# Tuning a minibinder against a DjlA N-terminal domain protein

The target is a co-chaperone DjlA N-terminal domain-containing protein from Clostridia.

Target sequence: MLQDDYILRQIREMVRAVMKMLFQVSTVELTPDVIEDTDARQILTNLTDLADNGKIDEAENQLYEMTCDGDRQNLEIGLLFYYHLNGKDDEFLEASNFSREEIMMGIQDLAERYNLSGIAEAFRTEIL

Starting binder: MSEAERRRARAIEFLESFLQVFRLMKGWLEYFERLRRRRERGGDDDDDARAERLDRRLQELRQSLPTIEQAAARAQFLLHRLRQ

Computed backbone of the complex, before any changes:
């Protein structure tokens, strides 16, 4: 559907813009290789493996628990996780009891937990 | 490339990315507003927790929008100056 394609692009471009802004990642495609730390990359792979097996809620719960501490690396993992979910078609998400709206809300939940009003502080730092 | 030139390039990239986030945020707000209106017309048999989460996310976007608009206006002004 044309509406579905619009939302797919909105999610993809939001993650790309935030990754570029906060992590200086400018690659065309956001793959796990974006994460240089091998342990962090493995964590992302474990989460996406769960999601690929239809266990999206379990993966999201694990992500939520690990993002409670405000670690910037975990924000990067979370953004890439939702980017991966956005690559699934609507049939897969629905069969997994999930939705594109929940991808959007999950990204917003990450933004809230990491207090991305620090975007203003990152903005000031980049000017200096 | 000099240090000053590297700082300028990073600032431009950051400001461009911030403005893109702002444009996308407005699109997300419009989408959540449409979704809420459809849910209201579709009746009251939906999960109250899902409806409350949508309302909370929408309220948070609306509340932060004026601050982000001010930052976007400043970002556009600085970007214009850096490109001259």
């Amino acid at each position: 559907m044309l509406q579905d394609d619009y939302i797919l692009r909105q999610i993809r471009e939001m993650v790309r813009a935030v990754m570029k802004m906060l992590f200086q990642v400018s690659t065309v495609e956001l793959t796990p290789d974006v994460i240089e730390d091998t342990d962090a990359r493995q964590i992302l792979t474990n989460l996406t493996d769960l999601a690929d097996n239809g266990k999206i809620d379990e993966a999201e719960n694990q992500l939520y628990e690990m993002t409670c501490d405000g670690d910037r690396q975990n924000l990067e993992i979370g953004l890439l996780f939702y980017y991966h979910l956005n690559g699934k078609d609507d049939e897969f998400l629905e069969a997994s009891n999930f939705s594109r709206e929940e991808i959007m809300m999950g990204i917003q939940d990450l933004a809230e937990r990491y207090n991305l009003s620090g975007i203003a502080e990152a903005f000031r730092t980049e000017i200096l | 490339m000099s240090e000053a030139e590297r700082r300028r390039a990073r600032a431009i990239e950051f400001l461009e990315s911030f403005l893109q986030v702002f444009r996308l945020m407005k699109g997300w707000l419009e989408y959540f507003e449409r979704l809420r209106r459809r849910r209201e017309r579709g009746g009251d048999d939906d999960d109250d927790a899902r409806a409350e989460r949508l309302d909370r996310r929408l309220q948070e976007l609306r509340q932060s929008l004026p601050t982000i608009e001010q930052a976007a206006a400043r970002a556009q002004f600085l970007l214009h100056r850096l490109r001259q």

Every structure and binding outcome here comes from prediction, not measurement.

## Binder helix 1 and the target's methionines

The binder's Phe14 rests against target Met21 and Phe123. Is binding worse or better with Phe14Trp?

Prediction: Worse. Tryptophan keeps both partners, reaches target Ile127 and hydrogen-bonds to the Met21 backbone, but binder Arg57 loses a backbone hydrogen bond to target Gln108. The larger ring may shift how the binder sits.

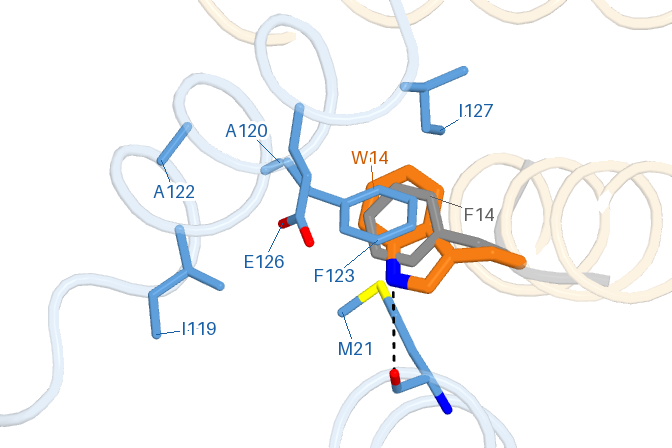
Phe14Trp near target Met21, Phe123 and Ile127, with the old side chain gray, the new one orange and target residues blue. Here and below, any dashes link polar atoms that lie close in one sampled model; a bond that most other predictions lack is treated as absent in the text.

Phe14Leu puts an aliphatic side chain at the same site. Is it a gain or a loss?

Prediction: Seemingly a large loss. Leucine still touches target Met21 and Phe123, but probably covers them less fully than a flat ring.

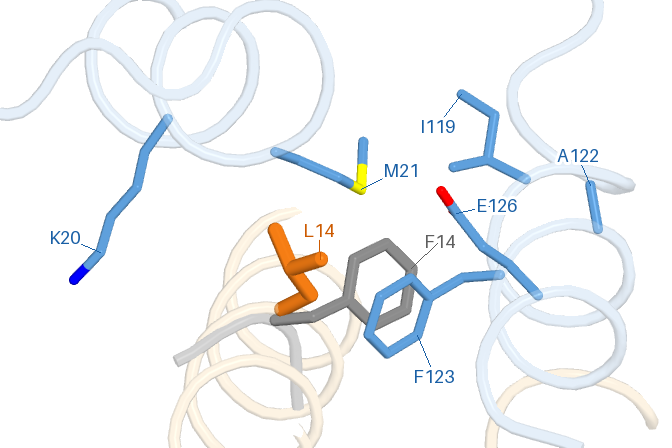
Phe14Leu near target Met21 and Phe123.

Binder Leu24 lies against target Gln10, Glu13 and Met14. Would Leu24Met be worth keeping?

Prediction: No, binding declines. Methionine has the same partners, and salt bridges even appear elsewhere, so the contacts leave the decline unexplained. Its flexible chain may cost more to hold in place.

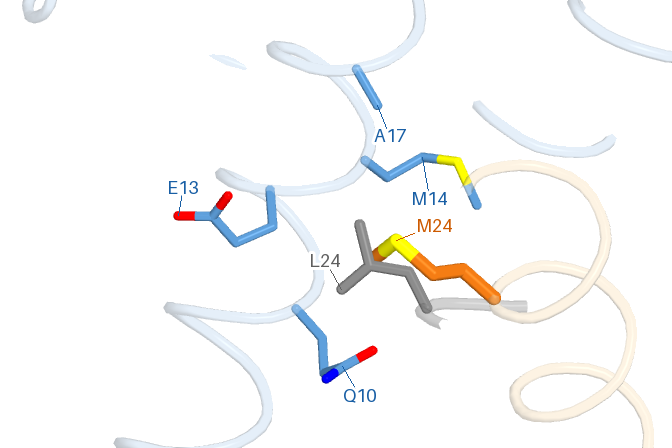
Leu24Met near target Gln10, Glu13 and Met14.

Back at the ring touching target Met21 and Phe123, would Phe14Ser make the binder worse or better?

Prediction: Much worse. Serine reaches only Phe123, likely leaving this hydrophobic patch poorly covered. The binder keeps Phe14.

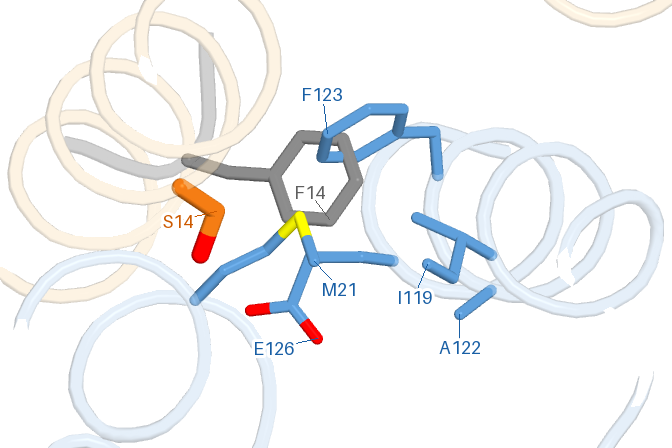
Phe14Ser near target Met21 and Phe123.

## The rim and the target's Met104 patch

Binder Arg10 has no lasting contact with the target. How does Arg10Ile affect binding?

Prediction: Neutral. Isoleucine finds no steady partner either, which probably explains why the charge is dispensable. The change is not kept.

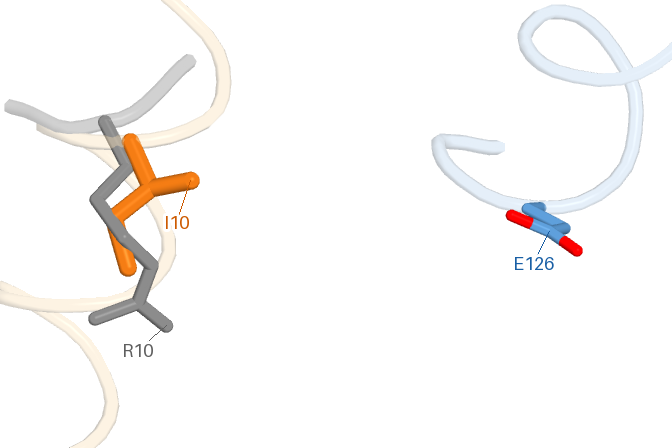
Arg10Ile near target Glu126.

Binder Tyr31 lies against target Ile7, Glu101 and Met104 and hydrogen-bonds to Glu101. Is binding worse or better with Tyr31His?

Prediction: Neither. Histidine retains the hydrogen bond and the Ile7 and Met104 contacts, so it seems to do much the same job. Tyrosine stays.

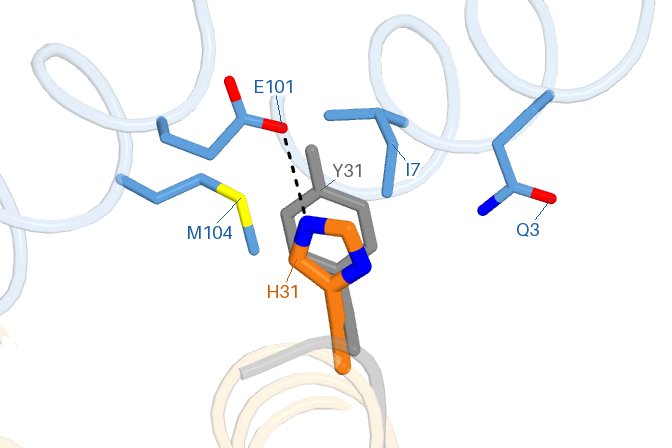
Tyr31His near target Ile7, Glu101 and Met104.

Next door, binder Phe32 covers target Met104 and Met105. Is Phe32Leu a gain or a loss?

Prediction: Seemingly a heavy loss. Leucine touches target Glu101 and Met105 but leaves Met104. Methionines pack well against aromatic rings, and a ring may be needed to span this pair.

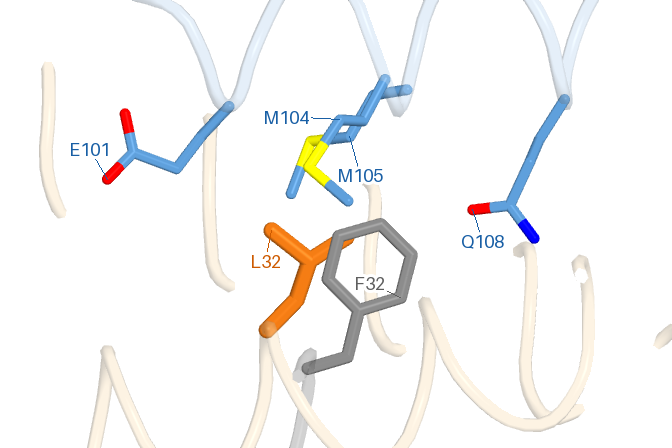
Phe32Leu near target Glu101, Met104 and Met105.

Arg74, on binder helix 2, holds no steady target contact. Would Arg74Ser be worth keeping?

Prediction: Not especially; binding barely changes. Serine touches target Arg124, but this position seems to contribute little. The starting binder remains the best design so far.

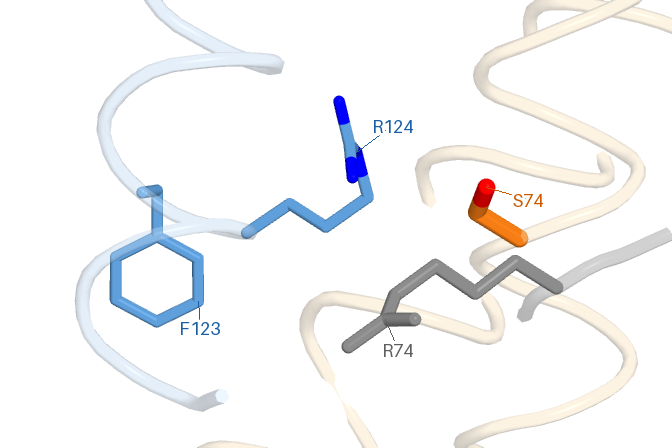
Arg74Ser near target Phe123 and Arg124.

## Binder positions 18 and 31

Binder Phe18 leans on target Met21. Would Phe18Glu make the binder worse or better?

Prediction: Better. Glutamate keeps the Met21 contact and forms a salt bridge with target Arg124, while binder Phe14 gains target Ala120, Arg124 and Ile127. A slimmer, polar side chain may suit this charged edge and let Phe14 settle in. The change joins the best design so far.

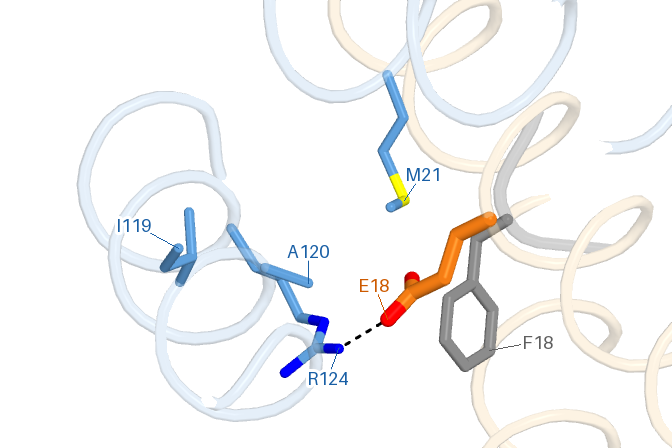
Phe18Glu near target Met21 and Arg124.

Glu18 now touches target Met21 and pairs with Arg124. What effect does Glu18Pro have?

Prediction: Strongly unfavourable. Proline trades both for target Phe123, and binder Phe14 loses Ala120 and Arg124. Lacking a backbone NH, proline probably also distorts the helix.

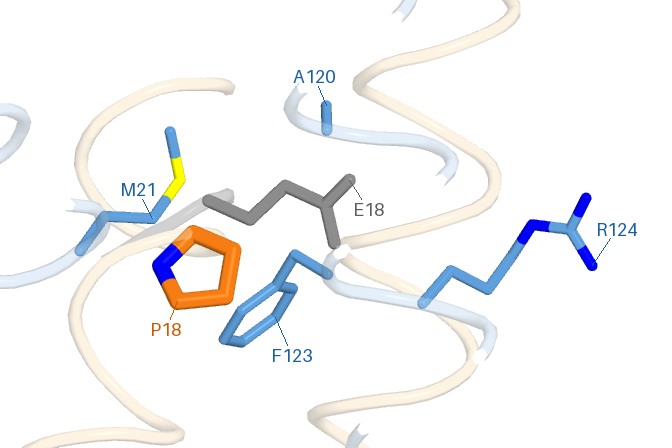
Glu18Pro near target Met21, Phe123 and Arg124.

Binder Tyr31 still contacts target Ile7, Glu101 and Met104. With Glu18 in place, is binding worse or better with Tyr31His?

Prediction: Neither, once again. Histidine preserves the Glu101 hydrogen bond and touches Ile7 and Met104, suggesting the polar rings are interchangeable here. It is not adopted.

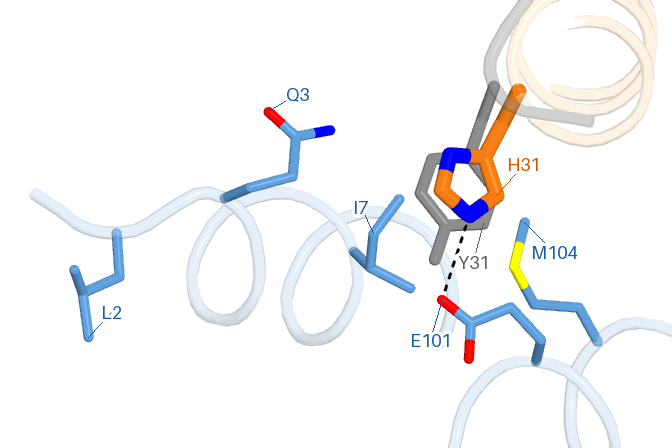
Tyr31His near target Ile7, Glu101 and Met104.

Glu18Gln removes the charge that pairs with target Arg124. Is it a gain or a loss?

Prediction: Seemingly a wash. Glutamine keeps the Met21 contact without the salt bridge, so shape and polarity probably matter more than negative charge. Glu18 stays.

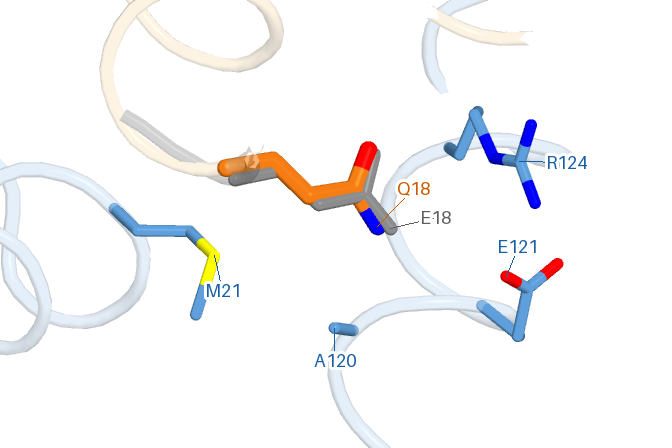
Glu18Gln near target Met21 and Arg124.

Glu18Arg reverses that charge instead. Would it be worth keeping?

Prediction: No, binding declines sharply. Arginine touches target Met21 and Ala120, but the salt bridge goes, as do hydrogen bonds from binder helix 2. Since glutamine is tolerated, the likely trouble is extra length or a positive charge near target Arg124.

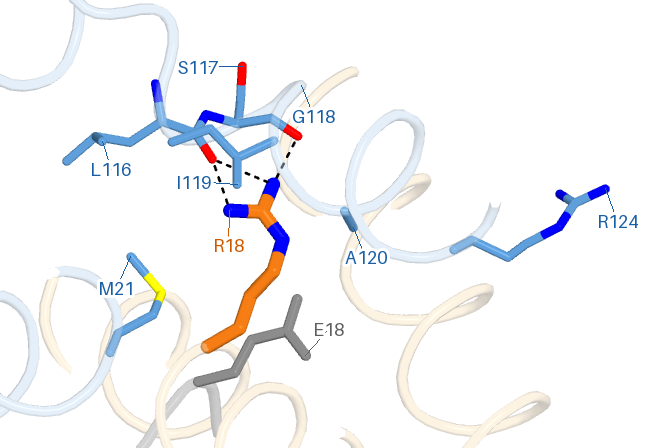
Glu18Arg near target Met21, Ala120 and Arg124.

Return to binder Tyr31, with its Ile7 and Met104 contacts and hydrogen bond to target Glu101. Would Tyr31Ile make the binder worse or better?

Prediction: Better. Isoleucine gives up Glu101 but adds target Tyr6 and Gln10. Binder Trp28 gains a hydrogen bond to the Gln10 backbone, and both Trp28 and Phe32 reach target Gln108. A compact hydrophobic side chain apparently lets this region nestle closer than either polar ring does. The best design so far now carries Phe18Glu + Tyr31Ile.

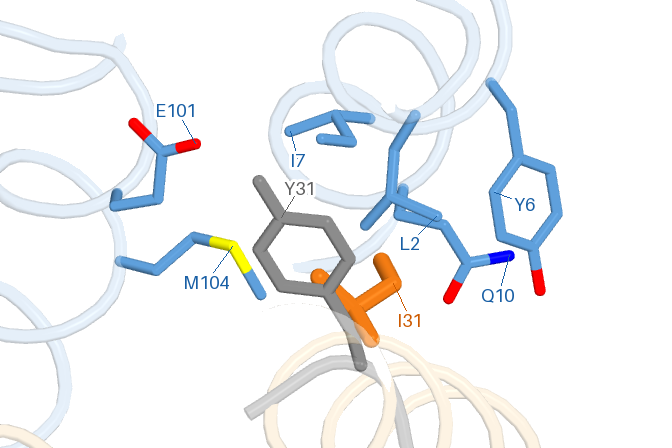
Tyr31Ile near target Tyr6, Ile7, Gln10 and Met104.

## Along the face of binder helix 1

Besides hydrogen-bonding to target Gln10, binder Trp28 touches Ile11, Met14, Met104, Ile107 and Gln108. How does Trp28Phe affect binding?

Prediction: Neutral. Phenylalanine loses the hydrogen bond, Ile11 and Gln108, while binder Met25 picks up target Met14 and Leu116. That may compensate, and the smaller ring still fills much of the pocket. Trp28 stays.

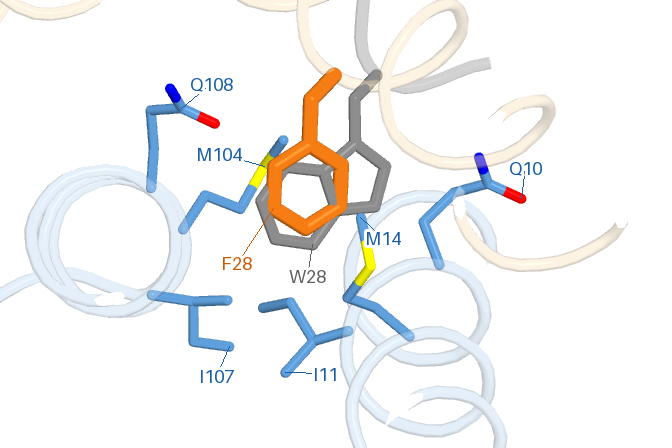
Trp28Phe near target Gln10, Met14, Met104 and Ile107.

Binder Ser17 sits against target Lys20 and Met21. Is binding worse or better with Ser17Ala?

Prediction: Neither. Alanine touches the same residues, so the hydroxyl appears unnecessary. The change is not kept.

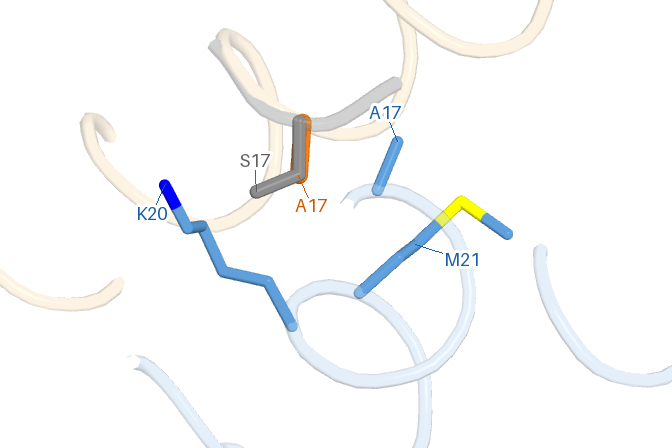
Ser17Ala near target Lys20 and Met21.

Binder Leu15 rests on target Leu128. Is Leu15Lys a gain or a loss?

Prediction: Seemingly a large loss. Lysine holds no steady target contact. It probably fails to replace the hydrophobic pairing, and its charge may sit poorly near target Arg124.

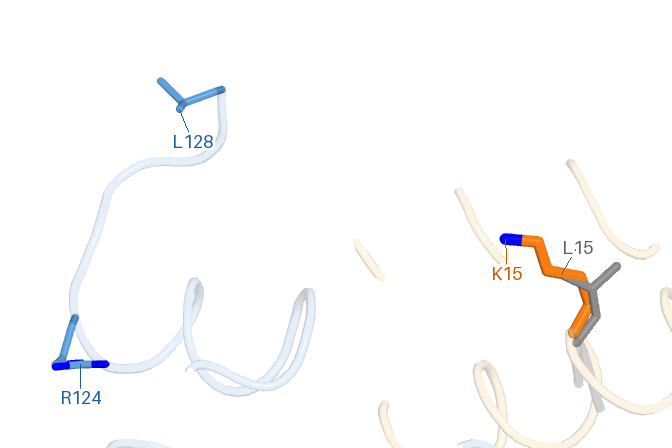
Leu15Lys near target Arg124 and Leu128.

Binder Glu18 still lies against target Met21 and pairs with Arg124. Would Glu18Ile be worth keeping?

Prediction: No, binding falls steeply. Isoleucine touches target Met21 and Phe123, but the salt bridge goes, binder Phe14 loses Ala120 and Arg124, and binder Leu15 loses Leu128. A branched hydrophobic side chain seems to displace its neighbours here.

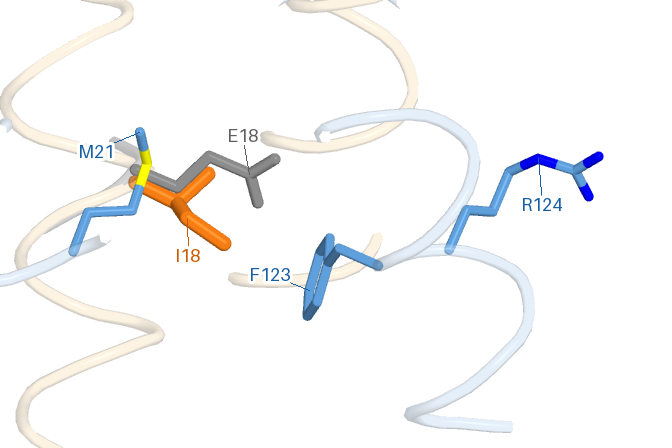
Glu18Ile near target Met21, Phe123 and Arg124.

## What the target wants

The best design overall carries Phe18Glu + Tyr31Ile. It is predicted to bind far better than the starting binder, with a confidently modelled interface.

Final binder: MSEAERRRARAIEFLESELQVFRLMKGWLEIFERLRRRRERGGDDDDDARAERLDRRLQELRQSLPTIEQAAARAQFLLHRLRQ

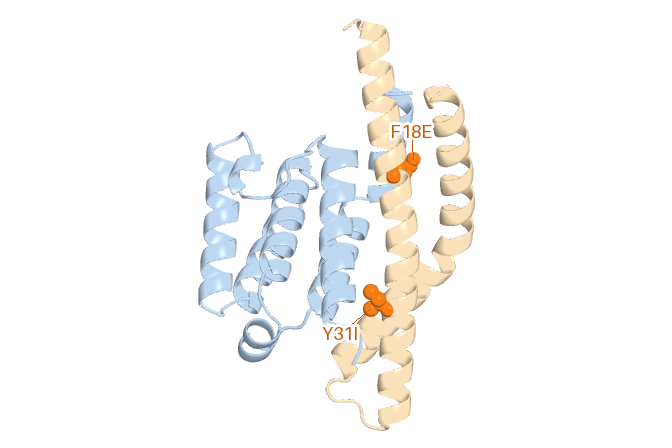
The final complex, with the target pale blue, the binder pale orange and the changed side chains as orange spheres.

The predictions favor a largely hydrophobic face on binder helix 1. They prefer Phe14 against target Met21 and Phe123, Leu15 against Leu128, Leu24 against Met14, and Phe32 across Met104 and Met105. Position 28 accepts tryptophan or phenylalanine, and position 31 does better with isoleucine than with a polar ring. Position 18, beside target Arg124, favors glutamate or glutamine.

Binder positions 10, 17 and 74 tolerate the changes tried. On helix 2, Arg50, Arg53 and Arg57 form modelled salt bridges with target Glu102, Asp109 and Glu112, though no step tests them directly.

The predictions argue against resizing Phe14, shrinking Phe32, putting lysine at 15 or methionine at 24, and placing proline, arginine or a bulky hydrophobic side chain at 18.